Interviewer: The target is an HTH cro/C1-type domain-containing protein from Anaerococcus: MKINSLKIKMIMLEKGYNNGTLADKMGSTRQWLGAVLNRGHATMNYISKLAKALDVEPKEIIKPED

The starting antibody Fv, numbered sequentially along each chain, is: VH: QVQLVQSGAEVKKPGSSVKVSCKASGGSISKLRISWVRQAPGQGLEWMGWILRKYDKTNYAQKFQGRVIITADESSNTAYMELNSLKSEDTAVYYCAKFPEGYYSDDDDDSDSAIDIWGQGTMVTVSS VL: DIVLTQTPLSLPVSLGDQASISCRSSQSLLEDDEEYFLHWYLQKPGQSPKLLIYKVSNRFSGVPDRFSGSGSGTDFTLKISRVEAEDLGVYFCSQTDEDARLTFGAGTKLELK

Computed backbone of the complex, before any changes:
């Protein structure tokens, strides 16, 4: 599933997260989150945890395949 | 530098429970991801679970789900691992261990996906 | 779940020998080959494990350059160019997944002949 890495990073800036603090809130690691944001795709399970930690709907951070 | 100091050795009977403590110094337990790993005599390492107290998150290995409870007490700066319904197969050294805390920007240092500090270990012996 | 298989389980050496330890995963650790969260720990006799190599090939602080790691996909290797007495002990490979869950290999005991 493609994700909007730029929008995620903008939400992180607005809410005061860096990769480390967001990953901790997700129960993930900074390096896993960094890799996910860099490649621009993740599993639906990972997207769900990311959206929950950011307090957004998954629709706000996913991209259609096109 | 964070240090992790564990409680002393224990001898337990089958069917009982054990609660091992892990006291942090040089950092706050609430900001650390504390993992618990055990090692049976002459055997390898087996991950049991972790806690990240700041976000009230725990994660347990499927093998221990329902038998293990991992907690942390911020006031005493101590993490705990409780293992219930003990069997002789639970005889092992139990380690608490931590992942690196905190990150900085693009030129970050060591990996936070590897354990960097281990406690000294706590021997738990389960025998009739 | 990922299974890590280490070979050999016991590696007798003489001091000064080159040593090579293998870790094979049951699945590829990352699909797009960007990063592998595979690590190596050394447990010296009577001690807690200590981090040696992280993310395949990065030496942890204070680790001598005679230690090197390599690999990709499912096959990973730790090499010691010249074994010293302080290197004796059990070496574990480990993988960390997206939820910070750990998997360990069974260990390789590096011991004197």
């Amino acid at each position: 599933m493609k994700i909007n890495s730029l929008k995620i990073k903008m939400i992180m800036l607005e809410k005061g997260y860096n990769n480390g603090t967001l990953a901790d809130k997700m129960g993930s690691t900074r390096q896993w989150l960094g890799a996910v944001l860099n490649r621009g795709h993740a599993t639906m399970n990972y997207i769900s945890k990311l959206a929950k930690a950011l307090d957004v709907e998954p629709k706000e951070i996913i991209k259609p395949e096109d | 530098q964070v240090q992790l100091v564990q409680s002393g050795a224990e001898v337990k009977k089958p069917g009982s429970s054990v609660k091992v403590s892990c006291k942090a110094s040089g950092g706050s337990i609430s900001k650390l991801r504390i993992s618990w790993v055990r090692q049976a005599p002459g055997q390898g390492l087996e991950w049991m679970g972790w806690i990240l107290r700041k976000y009230d998150k725990t994660n347990y290995a499927q093998k221990f789900q329902g038998r293990v409870i991992i907690t942390a007490d911020e006031s005493s700066n101590t993490a705990y691992m409780e293992l219930n319904s003990l069997k002789s197969e639970d005889t092992a050294v139990y380690y608490c261990a931590k992942f690196p805390e905190g990150y900085y920007s693009d030129d970050d240092d060591d990996s936070d996906s590897a354990i960097d500090i281990w406690g000294q270990g706590t021997m738990v012996t389960v025998s009739s | 779940d990922i299974v890590l298989t280490q070979t050999p389980l016991s590696l007798p050496v003489s001091l000064g020998d080159q040593a090579s330890i293998s870790c094979r995963s049951s699945q590829s650790l990352l699909e797009d080959d960007e990063e592998y969260f595979l690590h190596w720990y050394l447990q010296k006799p009577g001690q807690s494990p200590k981090l040696l190599i992280y993310k395949v090939s990065n030496r942890f602080s204070g680790v001598p350059d005679r230690f090197s790691g390599s690999g990709s996909g499912t096959d990973f290797t730790l090499k010691i160019s010249r074994v010293e007495a302080e290197d004796l002990g059990v070496y574990f490979c480990s993988q960390t997944d997206e939820d910070a869950r750990l998997t360990f290999g069974a260990g390789t005991k590096l011991e004197l002949k």

Where does it sit?

Designer: On several helices and their connecting loops. VH meets target D24 through Q31, while VL reaches Q31, W32, R39, Y46 and K49. Every structure here, and every gain, loss or tie, is calculated rather than measured.

Interviewer: Take VL K55N, in CDR-L2, where the lysine rests against target Q31.

Designer: It is predicted to be helpful, and this mutant becomes the parent. The asparagine only grazes Q31, while VL L29 gains contact with target W32. A shorter, neutral side chain may fit better here.

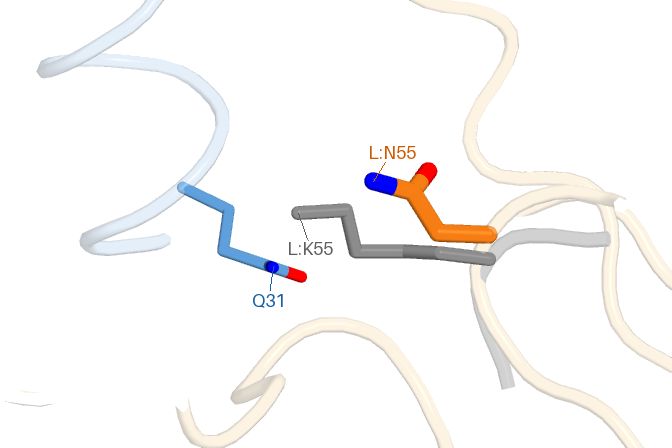
VL K55N beside target Q31, with the old side chain gray, the new one orange and target residues blue. Only one of the repeated predictions is pictured each time, with dashes for its possible hydrogen bonds; the discussion ignores those that don't recur across predictions.

Interviewer: What about VH Y55D with S105D? The CDR-H2 tyrosine lies against target D24 and K25, and the CDR-H3 serine brushes N18 and R30.

Designer: The pair is predicted to be helpful and carries forward. VH K57 gains a hydrogen bond to the target's K25 backbone, and VL N55 gains one to Q31. VH D55 sits near the like-charged D24, and D105 only skims R30. The new bonds may outweigh that repulsion, but neither edit can be credited alone.

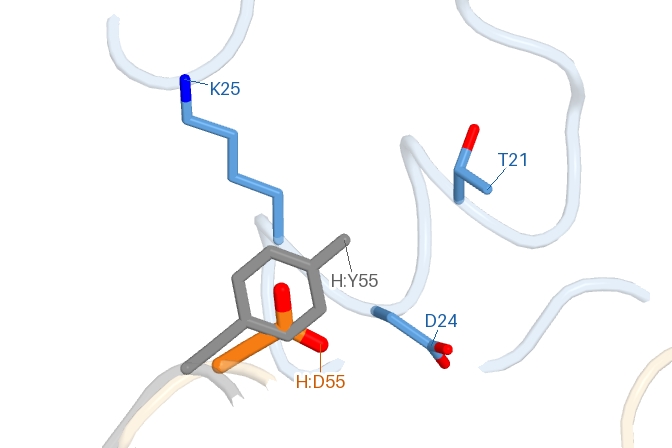
VH Y55D with target T21, D24 and K25.

Interviewer: And VH D106T and D112N with VL D97S? In CDR-H3, D106 hydrogen-bonds to the backbone of target N19, and D112 to that of R30 and Q31. D97 grazes W32.

Designer: That is predicted to be very harmful. The pose shifts, T106 loses the N19 bond, and N112 keeps just a bond from its own backbone to Q31. VH W50, K57 and S111 also lose contacts. Aspartate accepts hydrogen bonds from backbone amides well, so these edits may remove anchors.

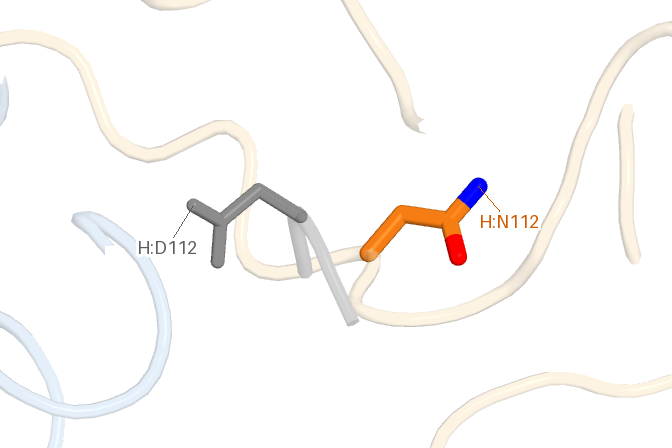
VH D112N, with the parent overlaid on the mutant's pose.

Interviewer: How does VL F60A fare? That CDR-L2 phenylalanine has no consistent contact with the target.

Designer: It is predicted to be harmful, so the parent stays. Alanine makes no contact either, leaving the loss unexplained.

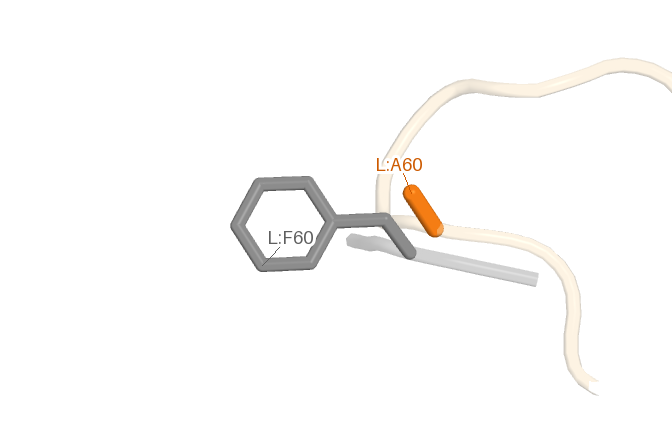
VL F60A, with no target residue close enough to draw.

Interviewer: Suppose VL F60A comes with VL D33T and VH I29V. D33, in CDR-L1, forms a salt bridge with target R39, while I29, in CDR-H1, is off the interface.

Designer: The combination is predicted to be harmless, with no gain, and is not kept. T33 trades the bridge for contact with target W32 and A35, and VL L30 leaves R39. The bridge appears dispensable.

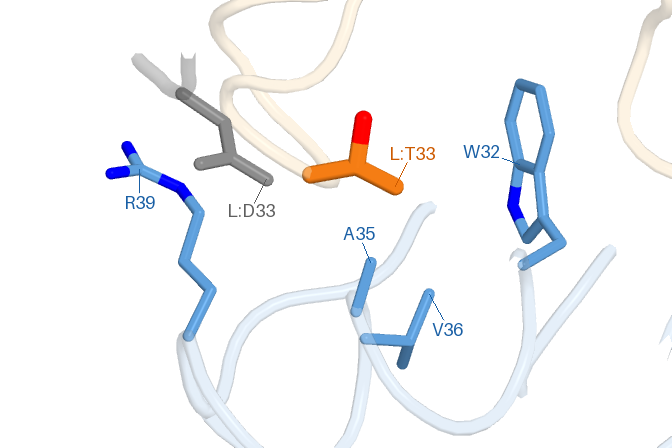
VL D33T near target W32, A35, V36 and R39, with the parent overlaid.

Interviewer: And just VL D33T and F60A, replacing the R39 partner and the noncontacting phenylalanine?

Designer: Again the prediction is harmless, and the parent stands. T33 only brushes target A35 and R39. Since F60A alone does worse, threonine may offset it, though the contacts don't show how.

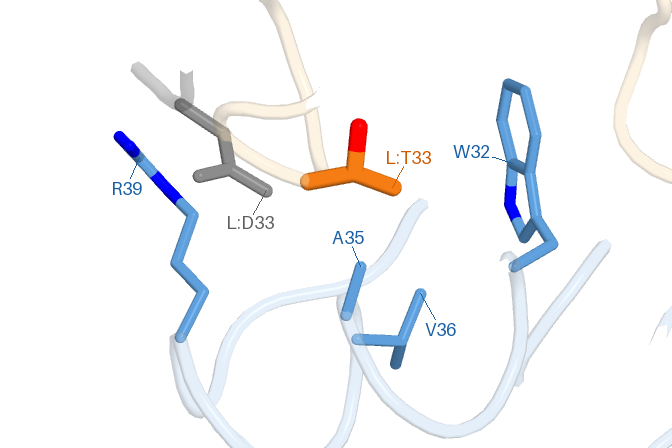
VL D33T overlaid on the parent, beside target W32, A35, V36 and R39.

Interviewer: What of VL L29M with D99Q? L29 leans on target W32, and D99, in CDR-L3, forms a salt bridge with K49.

Designer: This mutant is predicted to be very harmful. M29 leaves W32, Q99 merely skims G27, S28 and K49, and VL E98 loses a hydrogen bond to target N45. Either the lost charge pairing or the lost hydrophobic contact could be responsible.

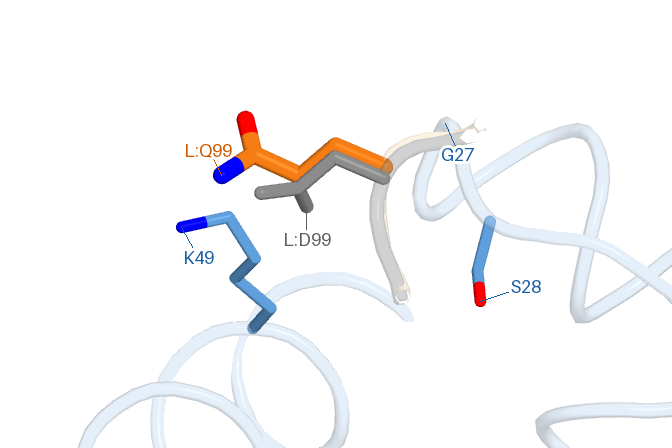
VL D99Q with target G27, S28 and K49.

Interviewer: Consider VL D32E with N55K, which restores the lysine. D32 touches target R39, and N55 hydrogen-bonds to Q31.

Designer: Together they are predicted to be strongly harmful. K55 still bonds to Q31, but VH S111 no longer does. E32 moves to target H41, while VL L29 loses W32 and L30 loses R39. CDR-L1 seems to loosen, though either edit could cause that.

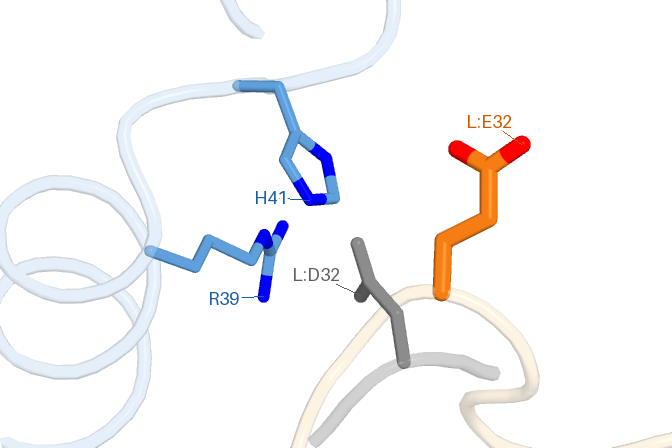
VL D32E with target R39 and H41.

Interviewer: How about VH D106A and S113R? They hydrogen-bond to the target's N19 backbone and to Q31, respectively.

Designer: The pair is predicted to be very harmful, and no reliable placement emerges. Alanine's side chain cannot hydrogen-bond, and arginine may be too bulky beside Q31, but there are no dependable contacts to check.

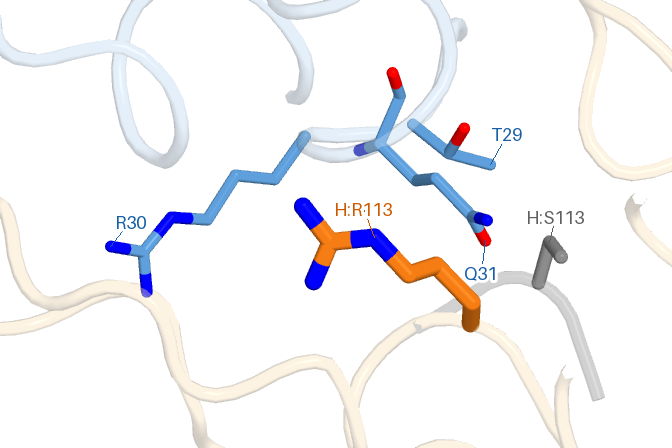
VH S113R with target T29, R30 and Q31.

Interviewer: In CDR-H2, VH W50 covers target G27 and L52 touches D24. What do W50Y and L52V do?

Designer: They are predicted to be very harmful. Y50 hydrogen-bonds to the G27 backbone, V52 still touches D24, and VL T96 and D97 gain backbone bonds to W32. However, VH K57 loses its bond to K25, and VL E98 its bond to N45. Smaller side chains may fill this patch less well, despite the added bonds.

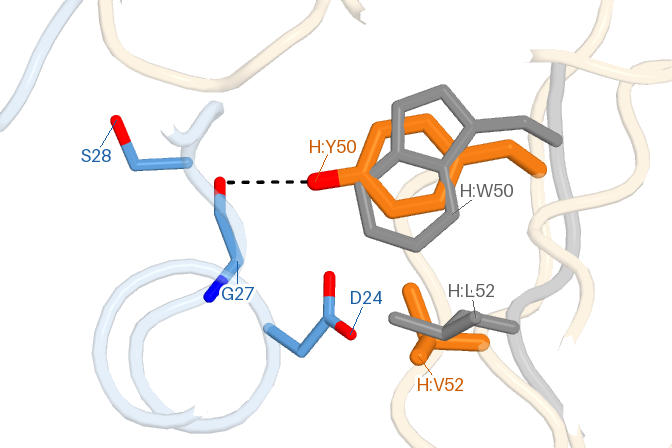
VH W50Y and L52V with target D24, G27 and S28.

Interviewer: What about VH I29V alone, at that noncontacting position?

Designer: It is predicted to be harmless, and the parent is retained. Valine also stays off the target, so losing a methyl group apparently matters little.

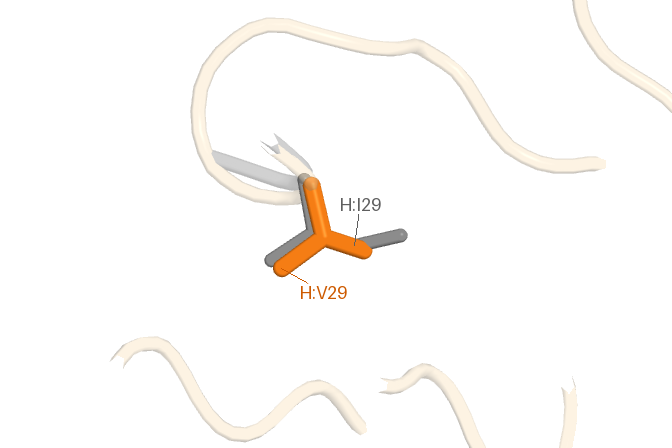
VH I29V, with no target residue in range.

Interviewer: Take VL L29P and E98H. L29 touches target W32. E98 lies against W32 and Y46, bonds to S28 and N45, and forms a salt bridge with K49.

Designer: This is predicted to be severely harmful. H98 keeps the backbone bond to S28 and both aromatic contacts, but loses N45 and K49, which probably need the carboxylate. P29 leaves W32, and VL L30 and E35 lose contacts too, so proline may also distort CDR-L1.

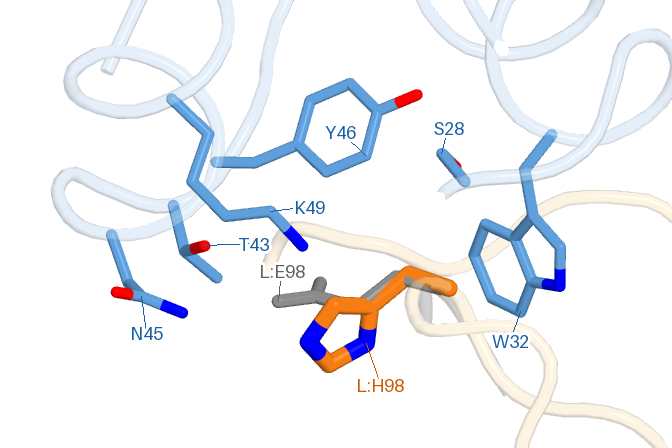
VL E98H with target S28, W32, N45, Y46 and K49.

Interviewer: And VH D105Q with VL D97L? Those aspartates only graze target R30 and W32, respectively.

Designer: The prediction is very harmful, with no trustworthy pose. Such light contacts don't explain it, though the aspartates might support loop shape or attract this basic surface.

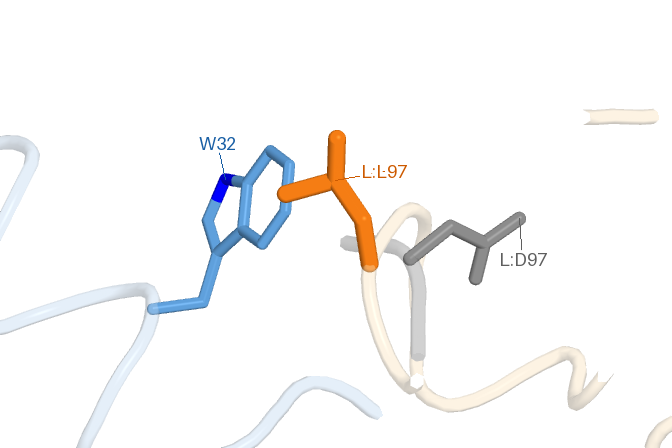
VL D97L near target W32, laid onto the parent's pose.

Interviewer: What happens with VH D112E plus VL D32R and F37P? D112 grips the target backbone at R30 and Q31, D32 touches R39, and F37 lies against Q31 and W32.

Designer: The trio is predicted to be very harmful, and the model cannot place it with confidence. Glutamate may overreach, arginine may repel R39, and proline removes an aromatic surface. Any of these could suffice.

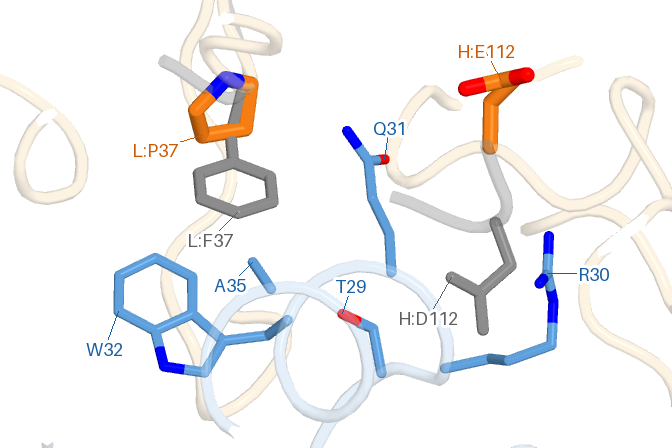
VH D112E and VL F37P on the parent's pose, with target T29, R30, Q31, W32 and A35.

Interviewer: How about VH I115L, a noncontacting CDR-H3 position, with VL D33E at the salt bridge to target R39?

Designer: This mutant is predicted to be helpful and becomes the parent. L115 stays off the target, and E33 only brushes A35, N38 and R39. The contacts don't explain the gain, but the bridge again looks unnecessary.

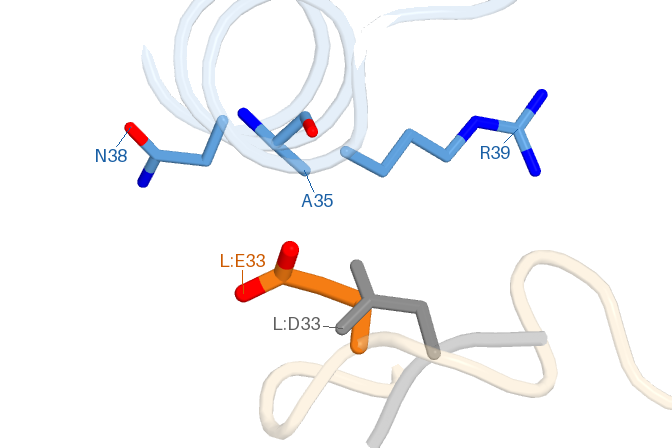
VL D33E with target A35, N38 and R39.

Interviewer: Then VH A114K with VL E33T and F60A? Only E33 reaches the target, lightly, around R39.

Designer: These are predicted to be helpful, and all carry forward. K114 and A60 make no contact, but T33 settles against R39. VL L30 gains target A35 and V36, and the VL E31 backbone bonds to R39. CDR-L1 may sit more snugly, though T33 with A60 gave no gain in the earlier parent, so context seems to matter.

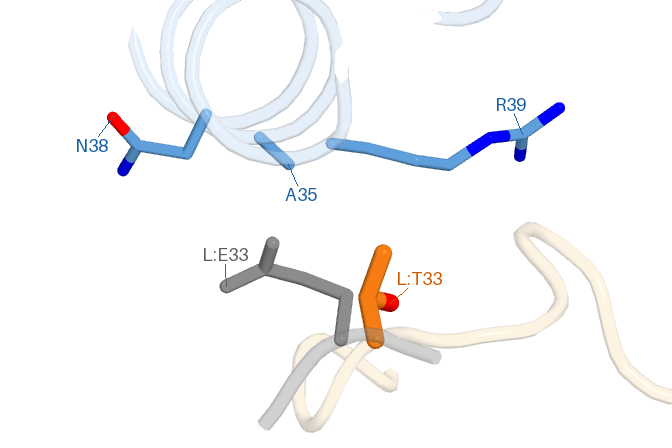
VL E33T with target A35, N38 and R39.

Interviewer: And VH D109Y with VL L29F? D109 skims target R30, and L29 rests on W32.

Designer: The pair is predicted to be harmful. Both new rings keep those contacts, but VL L30 loses V36 and E31 loses its R39 bond. Phenylalanine may displace the loop, although the lost VH charge could also count.

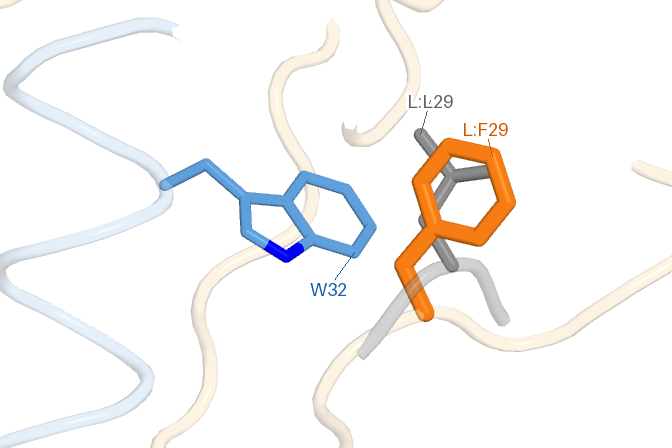
VL L29F with target W32.

Interviewer: Which design comes out best?

Designer: The one with VH Y55D, S105D, A114K and I115L and VL D33T, K55N and F60A, predicted to be far better than the start, with a confidently modelled interface: VH: QVQLVQSGAEVKKPGSSVKVSCKASGGSISKLRISWVRQAPGQGLEWMGWILRKDDKTNYAQKFQGRVIITADESSNTAYMELNSLKSEDTAVYYCAKFPEGYYDDDDDDSDSKLDIWGQGTMVTVSS VL: DIVLTQTPLSLPVSLGDQASISCRSSQSLLEDTEEYFLHWYLQKPGQSPKLLIYNVSNRASGVPDRFSGSGSGTDFTLKISRVEAEDLGVYFCSQTDEDARLTFGAGTKLELK

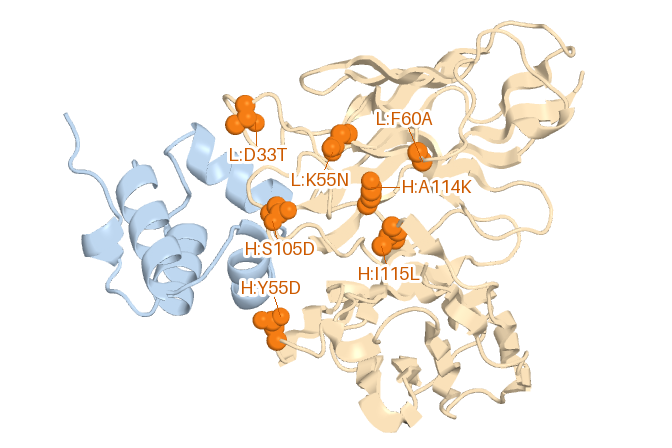
The final complex, with the target pale blue, the binder pale orange and changed side chains as orange spheres.

Interviewer: What does this target want from a binder?

Designer: The predictions favor hydrogen-bond partners around target R30 and Q31, namely VH D112, S111 and S113 and VL N55. They favor hydrophobic VL L29, L30 and F37 around W32, and acidic VL E98 and D99 facing K49. At target D24 through S28, the favored design keeps basic VH R33, K54 and K57 alongside bulky W50 and L52. VL position 33 needs no salt bridge to R39.

They disfavor mutants that put proline in CDR-L1, replace VL L29, shrink the VH W50 and L52 pair, lengthen VH D112 or S113, or remove acids from CDR-H3 or CDR-L3. Those warnings come from combined edits, so the blame on any single residue remains uncertain.